Student: Which surface does this nanobody cover on its target, a Caulobacter plasmid stabilization protein?

Target: MRVRLAATARRDVLRLADFLQERNPAAAKRAMDAIEAGLLSLSEMAERGYRARLGSMRQLFVPFGRAGYVMQYLVDEGEVVVLRIIHALEDR

Starting binder: DVQLVESGGGLVQPGGSLRLSCAASESILGMLFAAWYRQGPGEQRELVAVIYFNDPPDYADSVKGRFTISRDNAKNMVYLLMSNLRPEDTAVYYCNRNGYGPWGQGTQVTVSS

Here is the predicted structure of the unmutated complex.
């Protein structure tokens, strides 16, 4: 199943990358690589015939270090639409 | 660290075209984004174009309709096709993947008669 990023999630990816370069450059590649793997897993899940509820929002937790990232997504018209990508300890 | 090597710059007349290339040392298949930035004399680096995982690219307003970003996953290449070039496009152009550092040396584009 095709995975795409909504405008909000595209903005999140750029924001997360900027944050990591500024605040934690030593972890930046590994963190962004983990997020990449999370997106690929959503495509594989859909390709294996997994049927999510249409229009229902779901979350995928991507572990990294002592916390990780949360991907909020929905399945709409046969594709996965990622709405947000946020750090798990980030409540802002 | 991931190495990105920019190439394809040069001197071109206004209205001309160039294709920039960005060679990555690692697979770009699952990249979150790849982007081209540019920095003119005395200016800050600015985003020019970005291509995402599976989504249509986004462009700076100043280049929309003239520049096209693309990727070749098999060759680990990202490209910037620049058309209808203007003097204000003169800059050093840099590519970047996923916000990884450090920046490469870039490739100079000079648009002058």
């Amino acid at each position: 199943m095709r995975v795409r990023l909504a405008a909000t999630a595209r903005r999140d990816v750029l924001r997360l990358a900027d944050f990591l370069q500024e605040r934690n450059p030593a972890a930046a590649k590994r963190a962004m690589d983990a997020i990449e793997a999370g997106l690929l897993s959503l495509s594989e899940m859909a390709e294996r015939g997994y049927r999510a509820r249409l229009g229902s929002m779901r979350q995928l937790f991507v572990p990294f270090g002592r916390a990780g990232y949360v991907m909020q997504y929905l399945v709409d018209e046969g594709e996965v639409v990622v709405l947000r990508i946020i750090h798990a300890l980030e409540d802002r | 660290d991931v190495q990105l090597v920019e190439s394809g710059g040069g001197l071109v007349q206004p209205g001309g075209s160039l294709r920039l290339s960005c060679a990555a040392s690692e697979s770009i298949l699952g990249m979150l984004f790849a982007a081209w930035y540019r920095q003119g004399p005395g200016e800050q680096r600015e985003l020019v174009a970005v291509i995402y995982f599976n989504d249509p690219p986004d462009y700076a307003d100043s280049v929309k309709g003239r520049f096209t970003i693309s990727r070749d996953n098999a060759k680990n290449m990202v490209y910037l096709l620049m058309s209808n070039l203007r003097p204000e496009d003169t800059a050093v152009y840099y590519c970047n993947r996923n916000g990884y550092g450090p920046w490469g040396q870039g490739t100079q584009v000079t648009v002058s008669s």

Tutor: Mainly a helical face and a neighbouring strand. The binder's L32 and F33 in CDR1 meet a hydrophobic patch around target V13, CDR2 reaches target V3 and R10, and CDR3 lies by target Q21 and E36. Numbering is sequential along each chain. Every structure and outcome here is computed, not measured.

Student: Which way does affinity move with N to G at position 54, P to S at 56 and G to R at 99?

Tutor: Upward, by prediction. R99 forms a salt bridge with target D18, and S56 meets target R10. The pose shifts, and CDR2 loses hydrogen bonds to the target's strand. The bridge may help, though no edit is isolated. This becomes the working design.

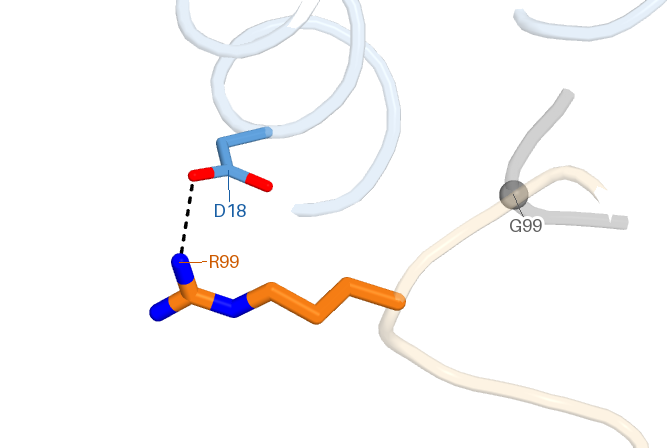
G to R at position 99 beside target D18, with the old binder overlaid on the new pose, old side chain gray, new orange and target blue. Dashes in these pictures mark polar contacts in a single prediction; the text follows the consensus of the predictions, so the two can differ.

Student: Does affinity improve with Y to F at 52, F to I at 53 and Y to Q at 100?

Tutor: No, predicted affinity drops. F52 keeps the tyrosine's contacts, but I53 loses target V3 and L40, and Q100 loses target D18 and E22. Either loss could matter.

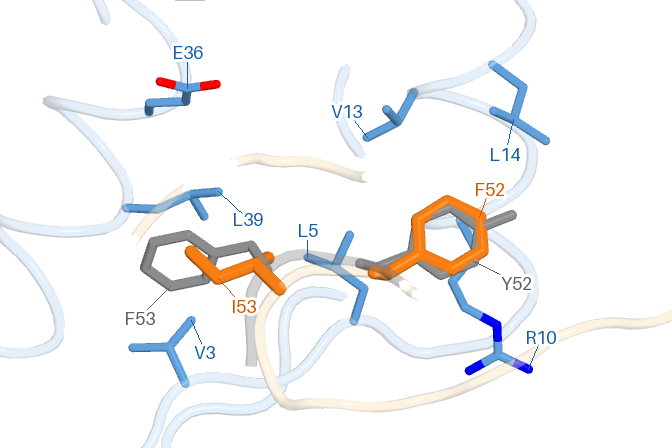
Y to F at 52 and F to I at 53, near target V3, R10 and L39.

Student: Are F to T at 53, N to K at 98 and Y to L at 100 likely to strengthen binding?

Tutor: No, they are predicted to weaken it. K98 pairs with target D18, but L100 only grazes the surface. T53 retains just target L39, perhaps being too small and polar to replace the ring.

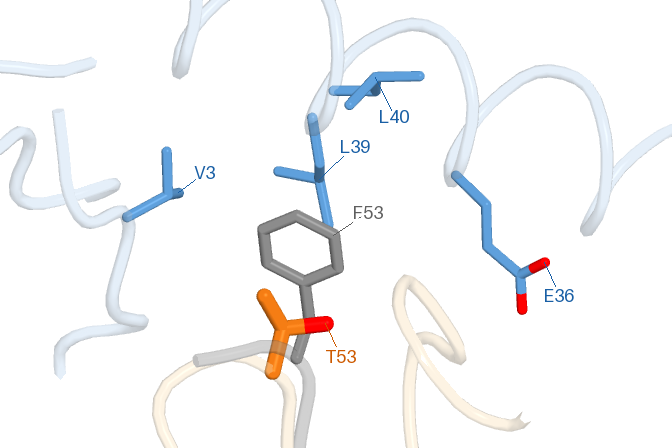
F to T at 53, near target V3, L39 and L40.

Student: Is binding impaired by G to A at 30, L to N at 32 and G to T at 54?

Tutor: Yes, severely in the prediction, which finds no reliable pose. L32 normally nestles against target V13 and I35, where a polar amide plausibly fits poorly.

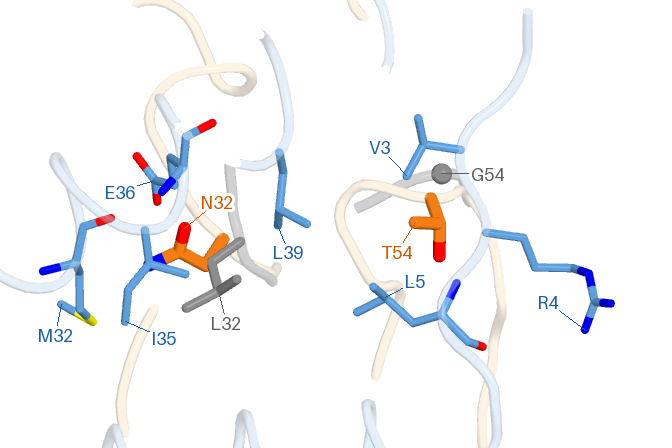
L to N at 32 and G to T at 54, overlaid on the earlier pose near target V3 and I35.

Student: Where does affinity go with L to I at 32, G to I at 54 and R to K at 99?

Tutor: Sharply downward, as modelled, with the pose uncertain. Two edits are conservative, but isoleucine branches nearer the backbone than leucine and is far less flexible than glycine, so shape may be responsible.

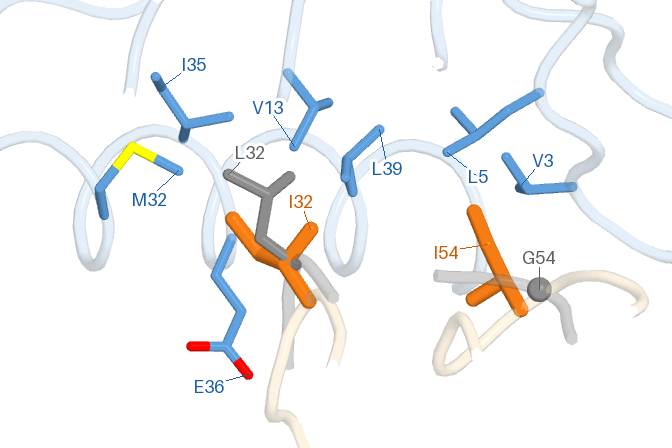
L to I at 32 and G to I at 54, near target V3, V13 and I35.

Student: Does this mutant improve affinity: G to N at 30, L to M at 32 and S to W at 56?

Tutor: No, computed affinity falls steeply. Methionine keeps the leucine's partners, N30 stays marginal, and W56 still meets target R10. The contacts don't explain the fall.

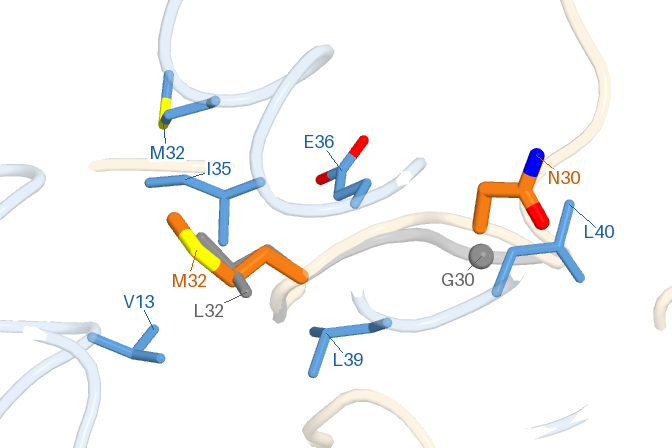
L to M at 32 and G to N at 30, near target V13, I35 and L40.

Student: Should L to P at 32, Y to W at 52 and N to R at 98 strengthen binding?

Tutor: No, weakening is expected. P32 trades target V13, I35 and E36 for L39, and proline cannot donate a backbone hydrogen bond. W52 loses target L5. R98 bridges to target D33 but sits near positive target K29.

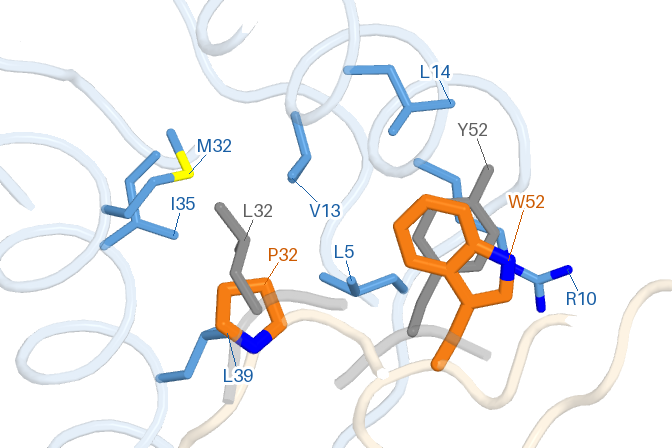
L to P at 32 and Y to W at 52, near target L5, V13 and L39.

Student: Does binding suffer with G to T at 30, L to R at 32 and P to V at 57?

Tutor: Yes, predicted binding suffers greatly. R32 touches target E36 but leaves V13 and I35, probably because its charge is unwelcome there. Position 57 also loses a backbone hydrogen bond to target R10.

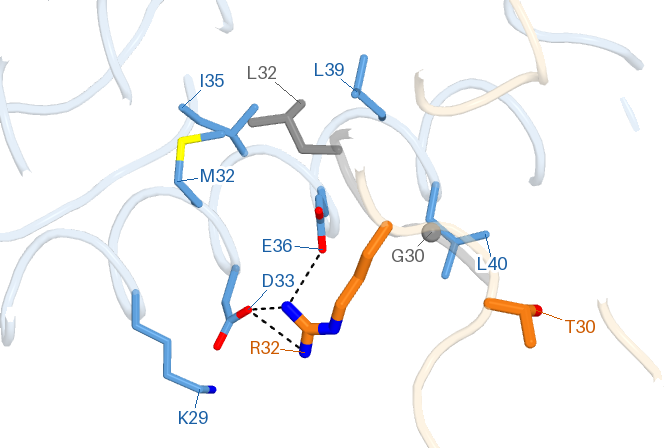
L to R at 32 and G to T at 30, near target I35, E36 and L40.

Student: Which direction does affinity take with L to K at 32, S to E at 56 and N to S at 98?

Tutor: Far downward, in the model. K32 leaves the hydrophobic patch to pair with target D33, close to like-charged K29. E56 and S98 gain hydrogen bonds to target L5 and D18, which apparently cannot compensate.

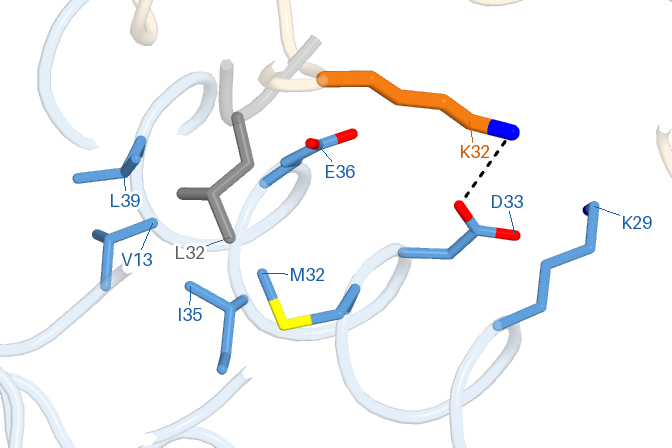
L to K at 32, near target V13, K29 and D33.

Student: Is affinity improved by L to A at 29, Y to Q at 100 and G to P at 101?

Tutor: Yes, predicted affinity improves, and this becomes the working design. Q100 gives up target D18 and E22, hydrogen bonds to target Q21 and rests against A28 and K29. The binder's N98 now reaches target M32 and E36. A29 makes no lasting contact and P101 hardly any, though proline may stiffen the loop. Q100 also appears in an earlier, weaker mutant, so its companions seem to matter.

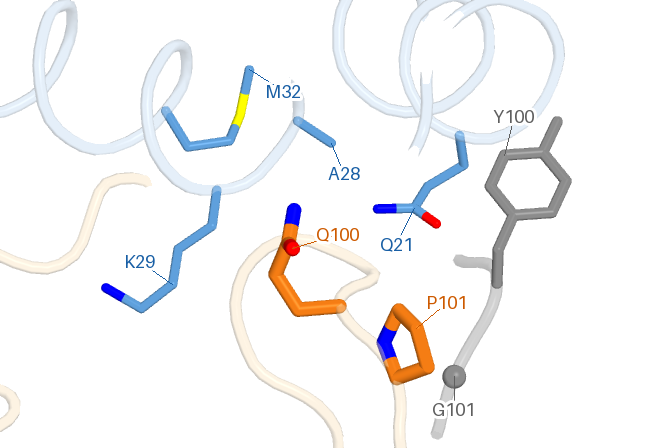
Y to Q at 100 and G to P at 101, with the old binder overlaid on the new pose near target Q21, A28 and K29.

Student: Are F to D at 33, Y to V at 52 and S to T at 56 likely to tighten binding?

Tutor: No, predicted binding is much weaker, with no dependable pose. Both replaced rings cover target V13 and L14, which a charged aspartate and a short valine probably cannot do.

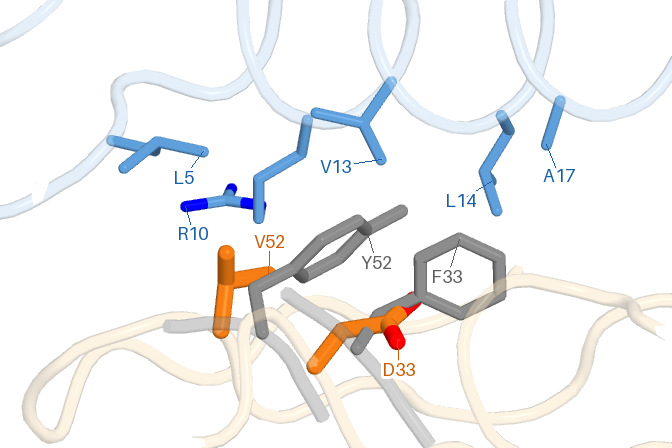
Y to V at 52 and F to D at 33, near target R10, V13 and L14.

Student: Is binding hurt by G to A at 54, S to R at 56 and P to T at 101?

Tutor: Yes, badly, by prediction. R56 puts positive charge beside target R10, suggesting repulsion. A54 and T101 remain peripheral, but the binder's Y52, F53 and Q100 each lose contacts.

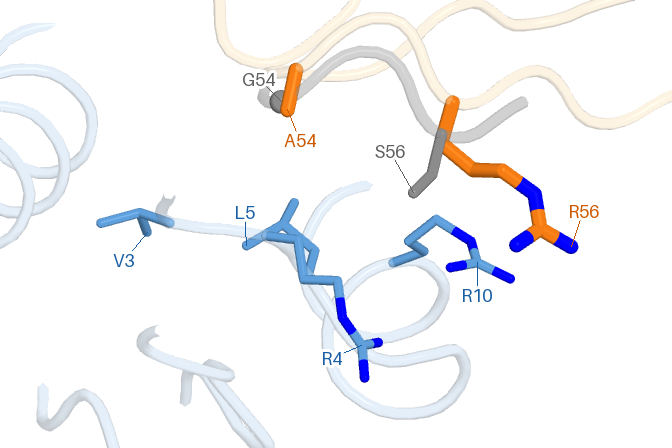
S to R at 56 and G to A at 54, near target V3 and R10.

Student: How does affinity move with G to H at 30, F to I at 33 and P to R at 57?

Tutor: Predicted affinity stays roughly put. I33 loses target A17 but holds V13 and L14, suggesting a ring is optional here. H30 reaches target L40, and R57 makes no lasting contact. The working design is unchanged.

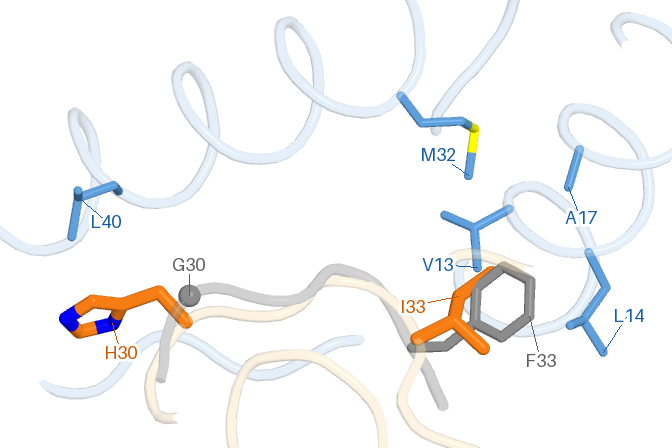
F to I at 33 and G to H at 30, near target V13, L14 and L40.

Student: Do G to R at 54, S to Y at 56 and R to K at 99 improve affinity?

Tutor: No, modelled affinity drops sharply. K99 keeps the bridge to target D18 but loses A17. The binder's D58 loses its bridge to target R10, perhaps because the bulkier residues disturb CDR2.

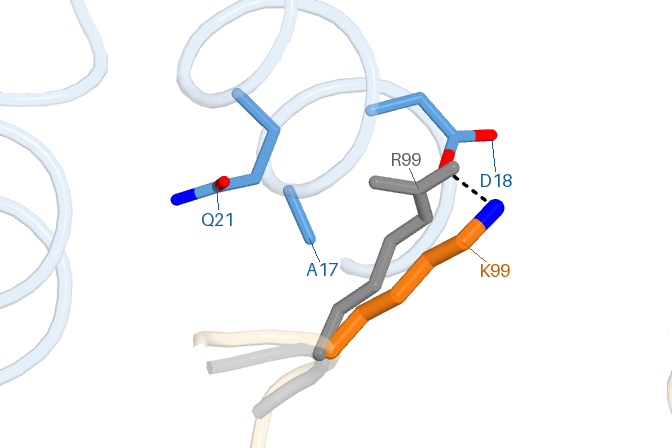
R to K at 99, near target A17, D18 and Q21.

Student: Might V to I at 50, Y to R at 52 and D to E at 58 strengthen binding?

Tutor: No, a large loss is predicted, without a trustworthy pose. Y52 normally spans target L5, R10, V13 and L14. Arginine would bring charge to that largely hydrophobic spot, beside another arginine, making it the likeliest suspect.

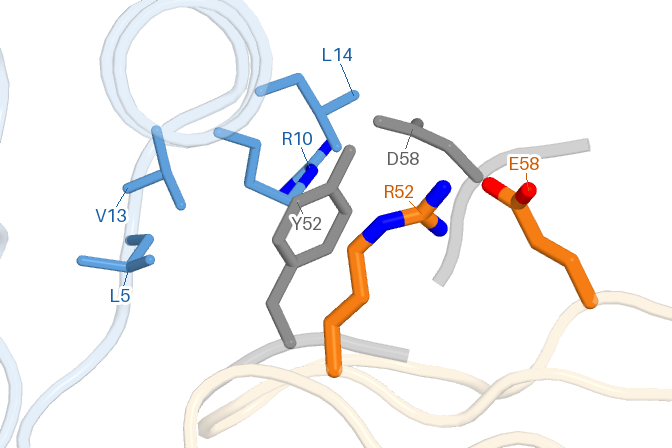
Y to R at 52 and D to E at 58, near target R10, V13 and L14.

Student: Is binding impaired by L to Y at 32, F to S at 33 and F to Y at 53?

Tutor: Yes, heavily in the model, and no convincing pose emerges. Tyrosine may crowd target I35, serine offers target L14 little cover, and Y53 adds a hydroxyl where phenylalanine meets nonpolar side chains.

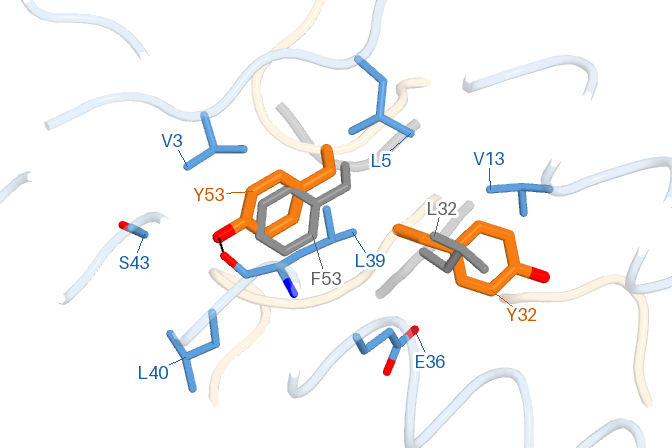
L to Y at 32 and F to Y at 53, near target V3, V13 and L39.

Student: Which way does affinity shift with G to E at 30, L to D at 32 and F to A at 53?

Tutor: Steeply downward, by prediction, with the pose unresolved. The new acids would lie near acidic target E36, while alanine would probably leave target V3, L39 and L40 uncovered.

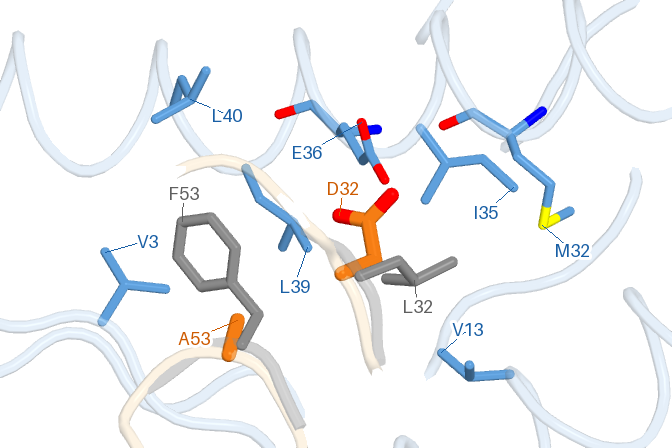
L to D at 32 and F to A at 53, overlaid on the earlier pose near target E36, L39 and L40.

Student: Does affinity rise with M to R at 31, G to F at 54 and R to N at 97?

Tutor: No, computed affinity falls a long way. F54 spreads across the target's strand, but the binder's F53 loses target V3 and Y52 loses L5, suggesting displacement. N97 gives up the bridge to target E36. R31 pairs with target D33 and E36 but approaches positive K29.

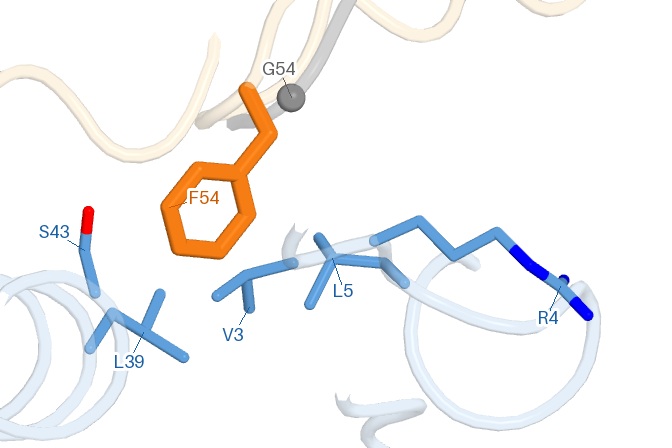
G to F at 54, near target V3, L5 and L39.

Student: Are F to S at 53, N to V at 98 and Q to V at 100 likely to strengthen binding?

Tutor: No, predicted binding is far weaker. S53 scarcely reaches target V3, and the valines cannot keep the hydrogen bonds to target E36 and Q21. The pose shifts, with the binder's L32 leaving target V13 and I35.

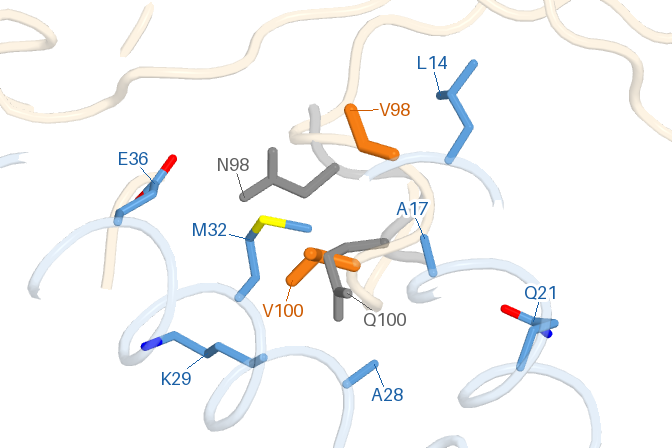
Q to V at 100 and N to V at 98, near target Q21, M32 and E36.

Student: Which design comes out best overall?

Tutor: The working design, carrying A29, G54, S56, R99, Q100 and P101. Its modelled interface is confident, and its predicted binding is far better than the start's.

Final binder: DVQLVESGGGLVQPGGSLRLSCAASESIAGMLFAAWYRQGPGEQRELVAVIYFGDSPDYADSVKGRFTISRDNAKNMVYLLMSNLRPEDTAVYYCNRNRQPPWGQGTQVTVSS

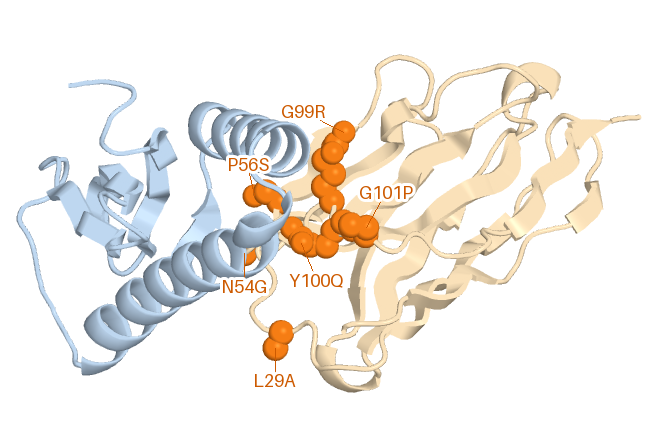
The final complex, with target pale blue, binder pale orange and changed side chains as orange spheres.

Student: So what does this target want from a binder?

Tutor: Edits come in groups, so individual roles are inferred. The predictions favor a hydrophobic centre: leucine at 32 against target V13 and I35, phenylalanine or perhaps isoleucine at 33 over target L14, tyrosine at 52 beside target L5 and R10, and phenylalanine at 53 over target V3, L39 and L40.

Around it they favor matched polar partners: D58 for target R10, R97 and N98 for target E36, R99 for target D18, and Q100, accompanied by P101 and A29, for target Q21. They also favor keeping G54 and S56 small. They disfavor replacing L32, shrinking F53, putting charge in the centre, and placing positive side chains beside target R10 or K29.